User: My target is ubiquitin-fold modifier-conjugating enzyme 1 from a flowering plant: MEGWDPNTKSTLTRIPLLTTKAGPRDGAAWTQRLKEEYKSLIAYTQMNKSNDNDWFRISASNPEGTRWTGKCWYVHNLLKYEFDLQFDIPITYPATAPELELPEIDGKTQKMYRGGKICLTVHFKPLWAKNCPRFGIAHALCLGLAPWLAAEIPILVDSGAIKHKDDAATSAES

My starting design is a 74-residue minibinder: QSEEESLFEMLLRRIKEEVRERIRRSGVSPQSLLATIMNLAFQFWNNNDFDDEEDQEEFQEFVEELDEFLREFR

Predicted starting complex, target first:
């Protein structure tokens, strides 16, 4: 687990692994895979709630379970910053991880591709491939999005590139 | 006495009723409904204060019972 901090490594071991190697076009096998995805997401969100760190809310926005939308949050200097979160399940899933998007901050950091797609560490894709099909949506959030937020949001807030809702309202007078 | 139905038991019963009604009314396959039903159950989980291990275990049992129910229709 080169490139990840001890807290992320510890959290990862507690998220249930998946078994079904199936993507969106695999019929009943995709349905079985989705069941596993929800079980792993429930376990991860339970852990987060128990630790008072319920930092994301997502749901499938289509009946096929292939488009996911929601929100994520990051606390910096005692303020909670909120971001829209979205992603599609790729056709080659689970061999290919989903590309996570934060559209509201598109263009505000070099650690992001066009359209708000977050740029993950060089270690992510090899680890994902090595563990296929055992990693799912919850693992992508744990290994990808959570560390990305921790690395980037403090920089963006401290530089003034993003502002908290309360600060944005009060800063209008200056 | 244990007269009170858990939230997940109530949710499971309600979902089974809805699934039977939708199949009777429109003939949709139960497998096509599973993804939608799981998403609704997950949203229910997210919107409530289920934060201990007992709640998680009960929800996992709910998921397994739902899966078994849907297999009845094949």
């Amino acid at each position: 687990m080169e490139g990840w901090d001890p807290n992320t490594k510890s959290t990862l071991t507690r998220i249930p692994l998946l078994t079904t190697k199936a993507g969106p076009r695999d019929g009943a096998a995709w349905t079985q895979r989705l069941k596993e995805e929800y079980k792993s997401l429930i376990a991860y969100t339970q852990m987060n709630k128990s630790n008072d760190n319920d930092w994301f809310r997502i749901s499938a926005s289509n009946p096929e379970g292939t488009r996911w939308t929601g929100k994520c949050w990051y606390v910096h200097n005692l303020l909670k910053y909120e971001f829209d979160l979205q992603f599609d399940i790729p056709i080659t899933y689970p061999a290919t991880a989903p590309e996570l998007e934060l559209p509201e901050i598109d263009g505000k950091t070099q650690k992001m591709y066009r359209g708000g797609k977050i740029c993950l560490t060089v270690h992510f894709k090899p680890l994902w491939a090595k563990n296929c099909p055992r990693f799912g949506i919850a693992h992508a959030l744990c290994l990808g999005l959570a560390p990305w937020l921790a690395a980037e949001i403090p920089i963006l807030v401290d530089s003034g590139a993003i502002k908290h809702k309360d600060d944005a309202a009060t800063s209008a007078e200056s | 006495q244990s007269e009170e139905e858990s939230l997940f038991e109530m949710l499971l019963r309600r979902i089974k009723e809805e699934v039977r009604e939708r199949i009777r009314r429109s003939g949709v396959s139960p497998q096509s409904l599973l993804a939608t039903i799981m998403n609704l159950a997950f949203q229910f989980w997210n919107n409530n204060d289920f934060d201990d291990e007992e709640d998680q275990e009960e929800f996992q049992e709910f998921v397994e019972e739902l899966d078994e129910f849907l297999r009845e229709f094949r």

Where does it sit?

Advisor: Its second and third helices meet a target helix bearing Lys35, Tyr38, Lys39 and Ile42, and the second also reaches the neighbouring strand, Arg57 to Ala60. Nothing here is measured in a lab: structures and outcomes alike are computed.

User: Say whether A35V+W45A raises binding.

Advisor: It is predicted to, so this becomes the current lead. On binder helix 2, Val35 rests against target Pro63, which alanine only grazes. Ala45 gives up tryptophan's hydrogen bond to target Thr45 but still touches Ile42, and binder Asp49 gains a salt bridge to target Lys49. Either mutation could be responsible.

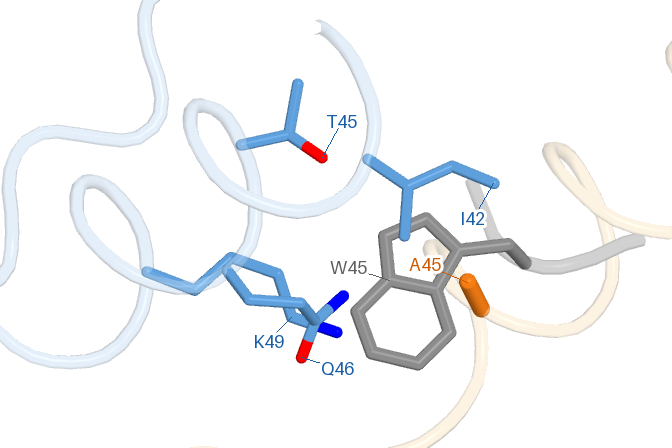
W45A, with the old side chain gray, the new one orange, and target Ile42, Thr45, Gln46 and Lys49 blue. Only one of the repeated predictions is pictured each time, with dashes for its possible hydrogen bonds; some don't hold up in repeat predictions, and the text doesn't count them.

User: Any binding benefit from M38Q+F50S?

Advisor: None; it's a large predicted liability. In the current lead, Met38 lies against target Tyr38, and the loop's Phe50 against target Gln46. The variant cannot be placed reliably, so blaming lost hydrophobic packing is only an inference.

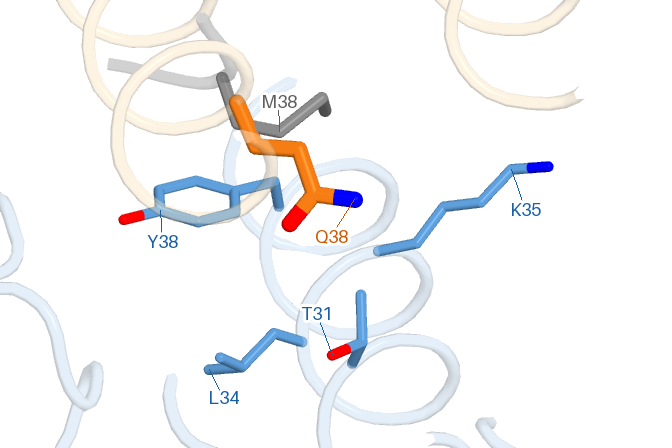
M38Q beside target Thr31, Leu34, Lys35 and Tyr38.

User: Does the N46Q+R71D variant lose affinity?

Advisor: No, it gains predicted affinity, and both mutations carry forward. The longer Gln46 keeps asparagine's contacts and adds hydrogen bonds with the target strand at Arg57 and Ile58. On helix 3, an arginine with no steady partner becomes an aspartate paired with target Lys35, plausibly a better charge match.

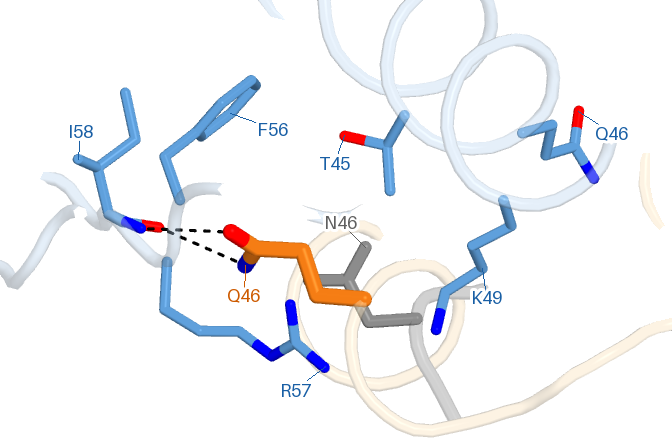
N46Q beside target Thr45, Lys49, Arg57 and Ile58.

User: I'm deciding whether to order M38K+D71S. Does it bind better or worse than the current lead?

Advisor: Worse; predicted binding drops. Lys38 still meets target Tyr38, but Ser71 forfeits the salt bridge to target Lys35, and binder Glu64 and Asp67 lose bridges too. Extra positive charge probably suits this lysine-bearing surface poorly.

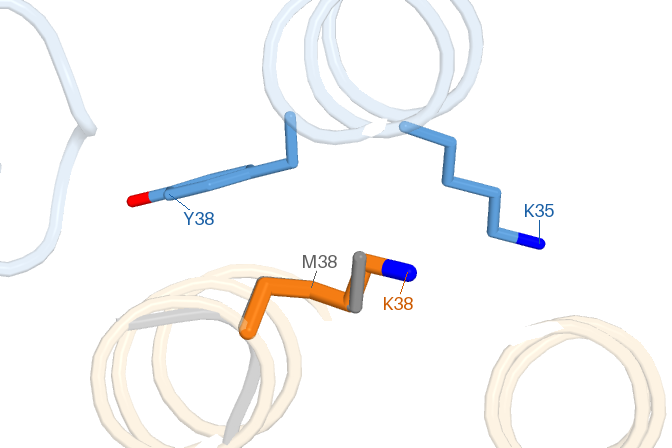
M38K beside target Lys35 and Tyr38.

User: Does Q31V+L34V+I37V raise binding?

Advisor: It does in the prediction, and all three join the current lead. On helix 2, Val31 trades a hydrogen bond to target Glu64's backbone for packing against that residue and Thr31. Val34 keeps only target Lys35 of leucine's three partners, and position 37 has no steady partner either way. The contacts don't clearly explain the gain.

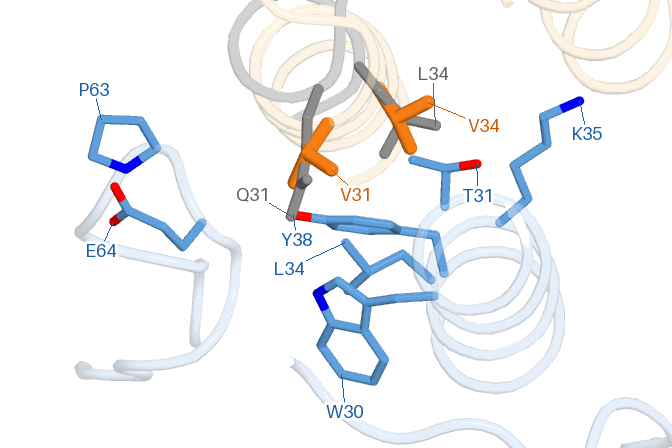
Q31V+L34V beside target Thr31, Leu34, Lys35 and Glu64.

User: Any benefit from A45G+F59V?

Advisor: None; modelled binding is far worse. Binder Ala45 and Phe59 both cover target Ile42, and neither replacement does. Uncovering that hydrophobic side chain may be costly, and glycine may also loosen helix 2.

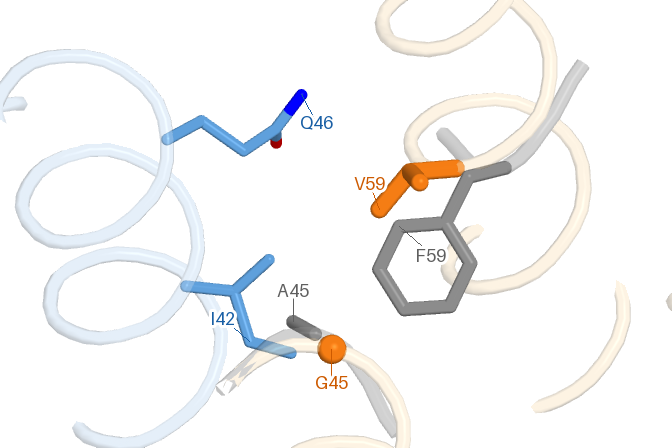
A45G+F59V beside target Ile42 and Gln46.

User: Does Q43R+F59M+D67Y lose affinity?

Advisor: Yes, predicted affinity falls sharply, and the binder sits differently. Phe59's contact with target Ile42 and Asp67's bridges to target Lys35 and Lys39 disappear. Instead, Arg43 meets target Asn51, Met59 target Ala150, and Tyr67 target Thr121 and Pro147. No single mutation can be blamed.

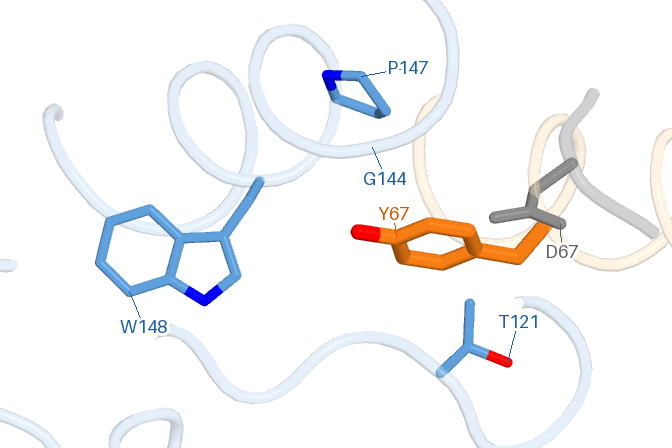
D67Y near target Thr121 and Pro147, with the old binder laid onto the new pose.

User: If I order A41P+E64I+D67G, should I expect better or worse binding?

Advisor: Neither; it's predicted to be about the same, so the current lead stays. Pro41 presses on target Ile42, which alanine only brushes, while Ile64 and Gly67 surrender the salt bridges to the target lysines. Those bridges seem dispensable here, unless new packing compensates.

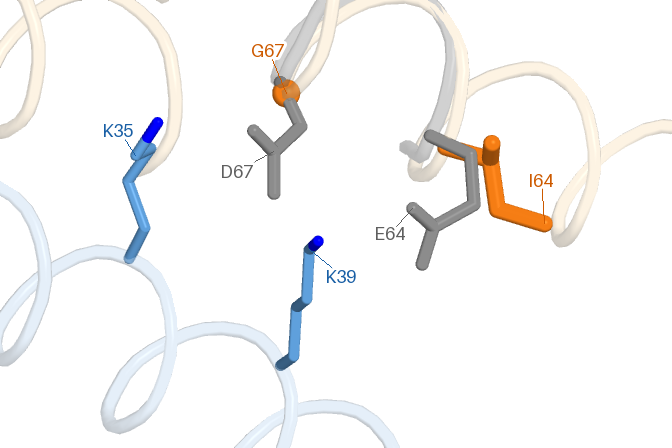
E64I+D67G beside target Lys35 and Lys39.

User: Say whether F8L+F42L raises binding.

Advisor: It doesn't; predicted binding is flat, and neither is kept. Position 8, on helix 1, has no lasting target contact. Leu42 retains target Tyr38, Leu41 and Ile42 but loses phenylalanine's reach to Ile58 and Trp68, suggesting a smaller hydrophobic group suffices.

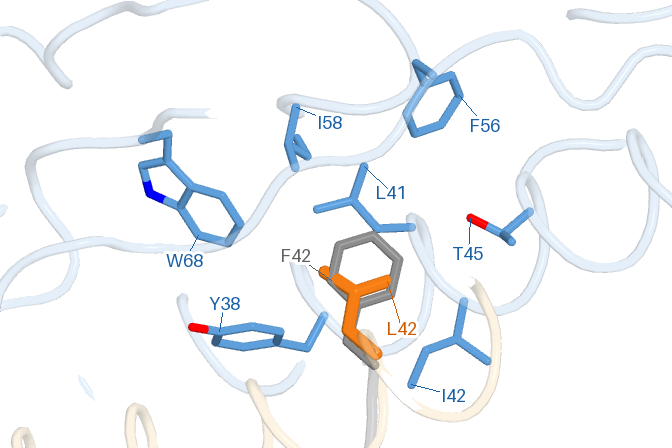
F42L among target Tyr38, Leu41, Ile42, Ile58 and Trp68.

User: Any binding benefit from N39D+Q60N?

Advisor: No predicted benefit, no harm, and the current lead stands. Asp39, shaped much like asparagine, preserves the hydrogen bonds to target Tyr38 and Ala60 and adds one to Ser59. Asn60 gains one to target Gln46. Repulsion between binder Asp49 and target Asp54, now close together, may offset these.

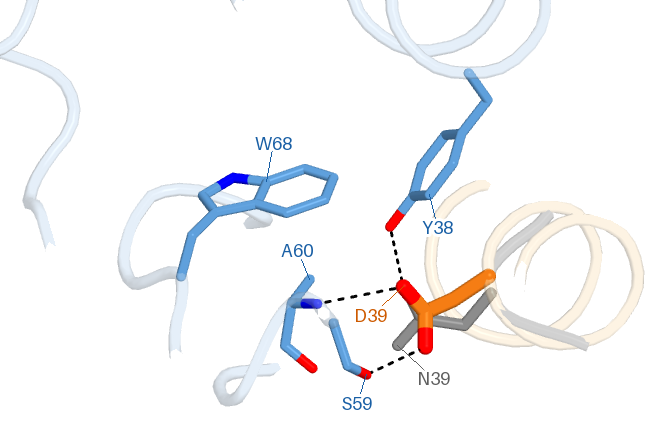
N39D beside target Tyr38, Ser59 and Ala60.

User: Does A41E+E64D+D67P lose affinity?

Advisor: Yes, the computed loss is large. Glu41 puts a charge against the target's hydrophobic Ile42, the acid at 64 switches from target Lys39 to Lys35, and Pro67 holds neither lysine. Since the variant with Gly67 fares adequately, proline distorting helix 3 or the misplaced charge seems a likelier cause than lost bridges.

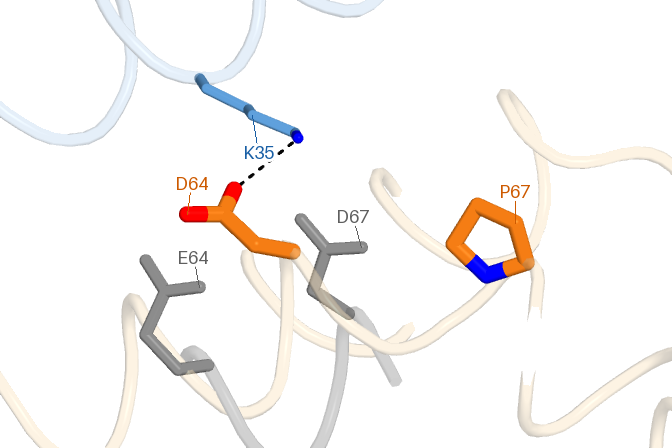
E64D+D67P near target Lys35, with the old binder laid onto the new pose.

User: I'm considering ordering M38S+Q43G+E64Q. Better or worse?

Advisor: Far worse, by prediction. Ser38 still touches target Tyr38 but offers less nonpolar surface than methionine. Gly43 loses a faint contact with target Ser59, and Gln64 the bridge to target Lys39. An earlier trial tolerates losing that bridge, so thinner packing or a floppier helix 2 is more suspect.

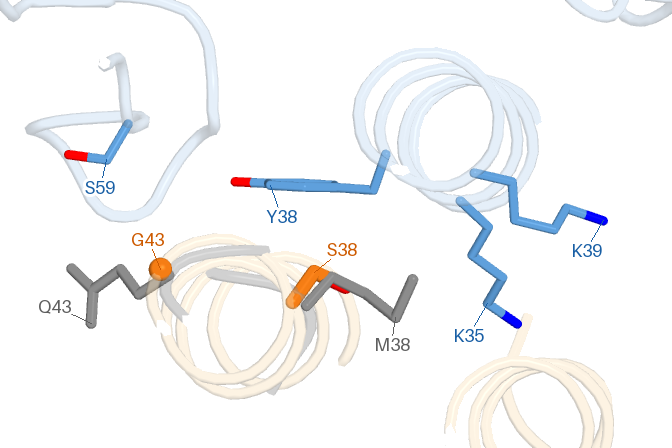
M38S+Q43G beside target Lys35, Tyr38, Lys39 and Ser59.

User: Say whether N39R+D67E raises binding.

Advisor: It doesn't; it lowers predicted binding. Arg39 loses asparagine's hydrogen bonds to target Tyr38 and Ala60, perhaps because it is too long for that space. Glu67 bridges only target Lys39, whereas aspartate also reaches Lys35.

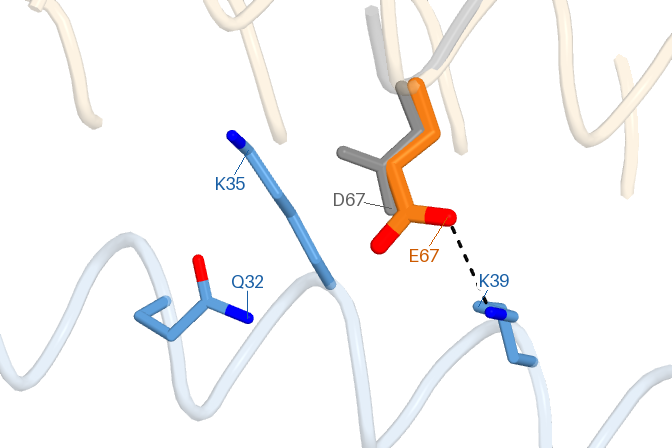
D67E beside target Gln32, Lys35 and Lys39.

User: Any benefit from V34Y+F42M?

Advisor: None; it's a major liability in the prediction. Tyr34 adds target Thr31 to its contact with Lys35, and Met42 keeps all of phenylalanine's partners while adding target Ser59. These contacts don't account for the drop.

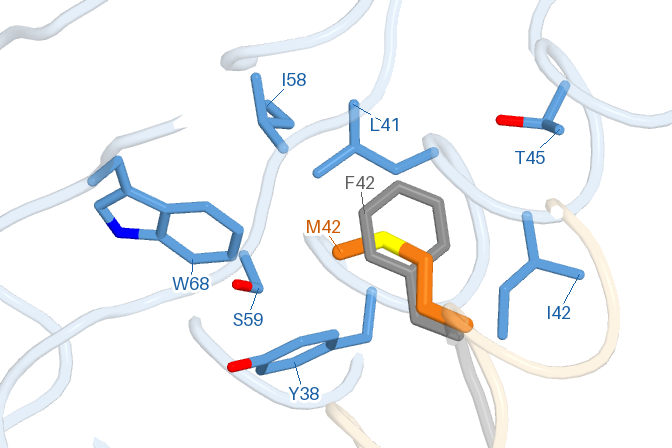
F42M among target Tyr38, Leu41, Ile42, Ile58, Ser59 and Trp68.

User: Does A45S+D67Y lose affinity?

Advisor: Yes, expected affinity drops steeply, and the binder relocates. Ser45 leaves target Ile42 to hydrogen-bond with Tyr74, while Tyr67 exchanges the lysines for a target patch including Phe124, Leu127 and Leu143. Both Tyr67 variants move, hinting that the aromatic ring favors another surface, though neither isolates it.

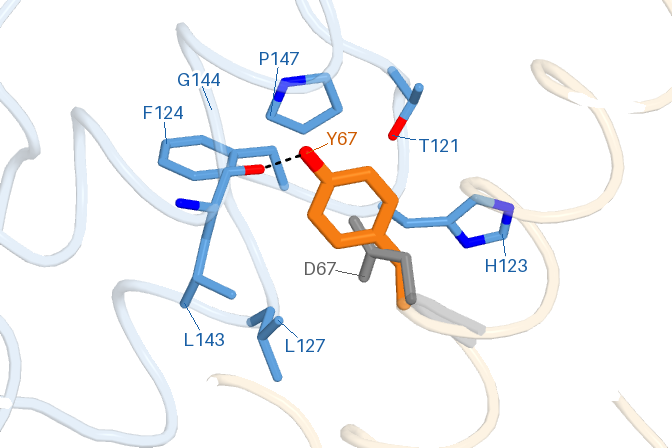
D67Y near target Phe124, Leu127 and Leu143, with the old binder laid onto the new pose.

User: Which design comes out best overall?

Advisor: The one carrying Q31V+L34V+A35V+I37V+W45A+N46Q+R71D, which has a confidently modelled interface and is predicted to bind far better than the start: QSEEESLFEMLLRRIKEEVRERIRRSGVSPVSLVVTVMNLAFQFAQNNDFDDEEDQEEFQEFVEELDEFLDEFR

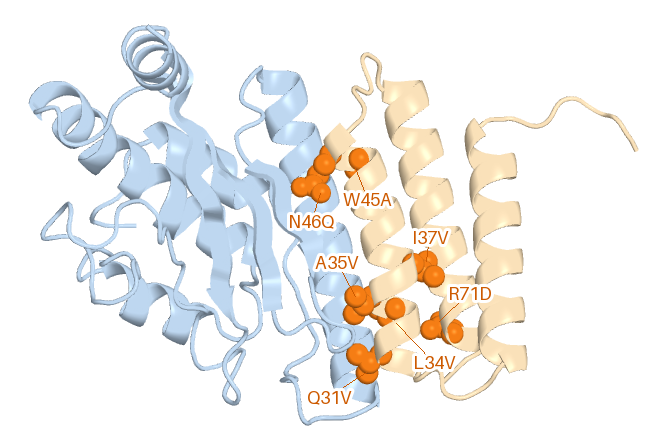
The final complex, with the target pale blue, the binder pale orange, and side chains that differ from the start as orange spheres.

User: What does this target want from a binder?

Advisor: The predictions favor a hydrophobic centre: binder Met38 on target Tyr38, binder Phe42 (or leucine) beside target Tyr38, Leu41 and Ile42, and binder Ala45 and Phe59 over target Ile42. Compact valines at binder positions 31, 34 and 35 suit one edge.

Around that centre, they favor hydrogen bonds to the target strand from binder Gln46 and a short asparagine or aspartate at 39. Binder acids at 49, 64, 67 and 71 face target lysines, although those at 64 and 67 can be replaced in at least one combination.

They disfavor binders with polar residues at 38, arginine at 39, tyrosine at 34 or 67, proline at 67, or reduced cover over target Ile42. Each of these comes bundled with other mutations, so the individual warnings remain inferences.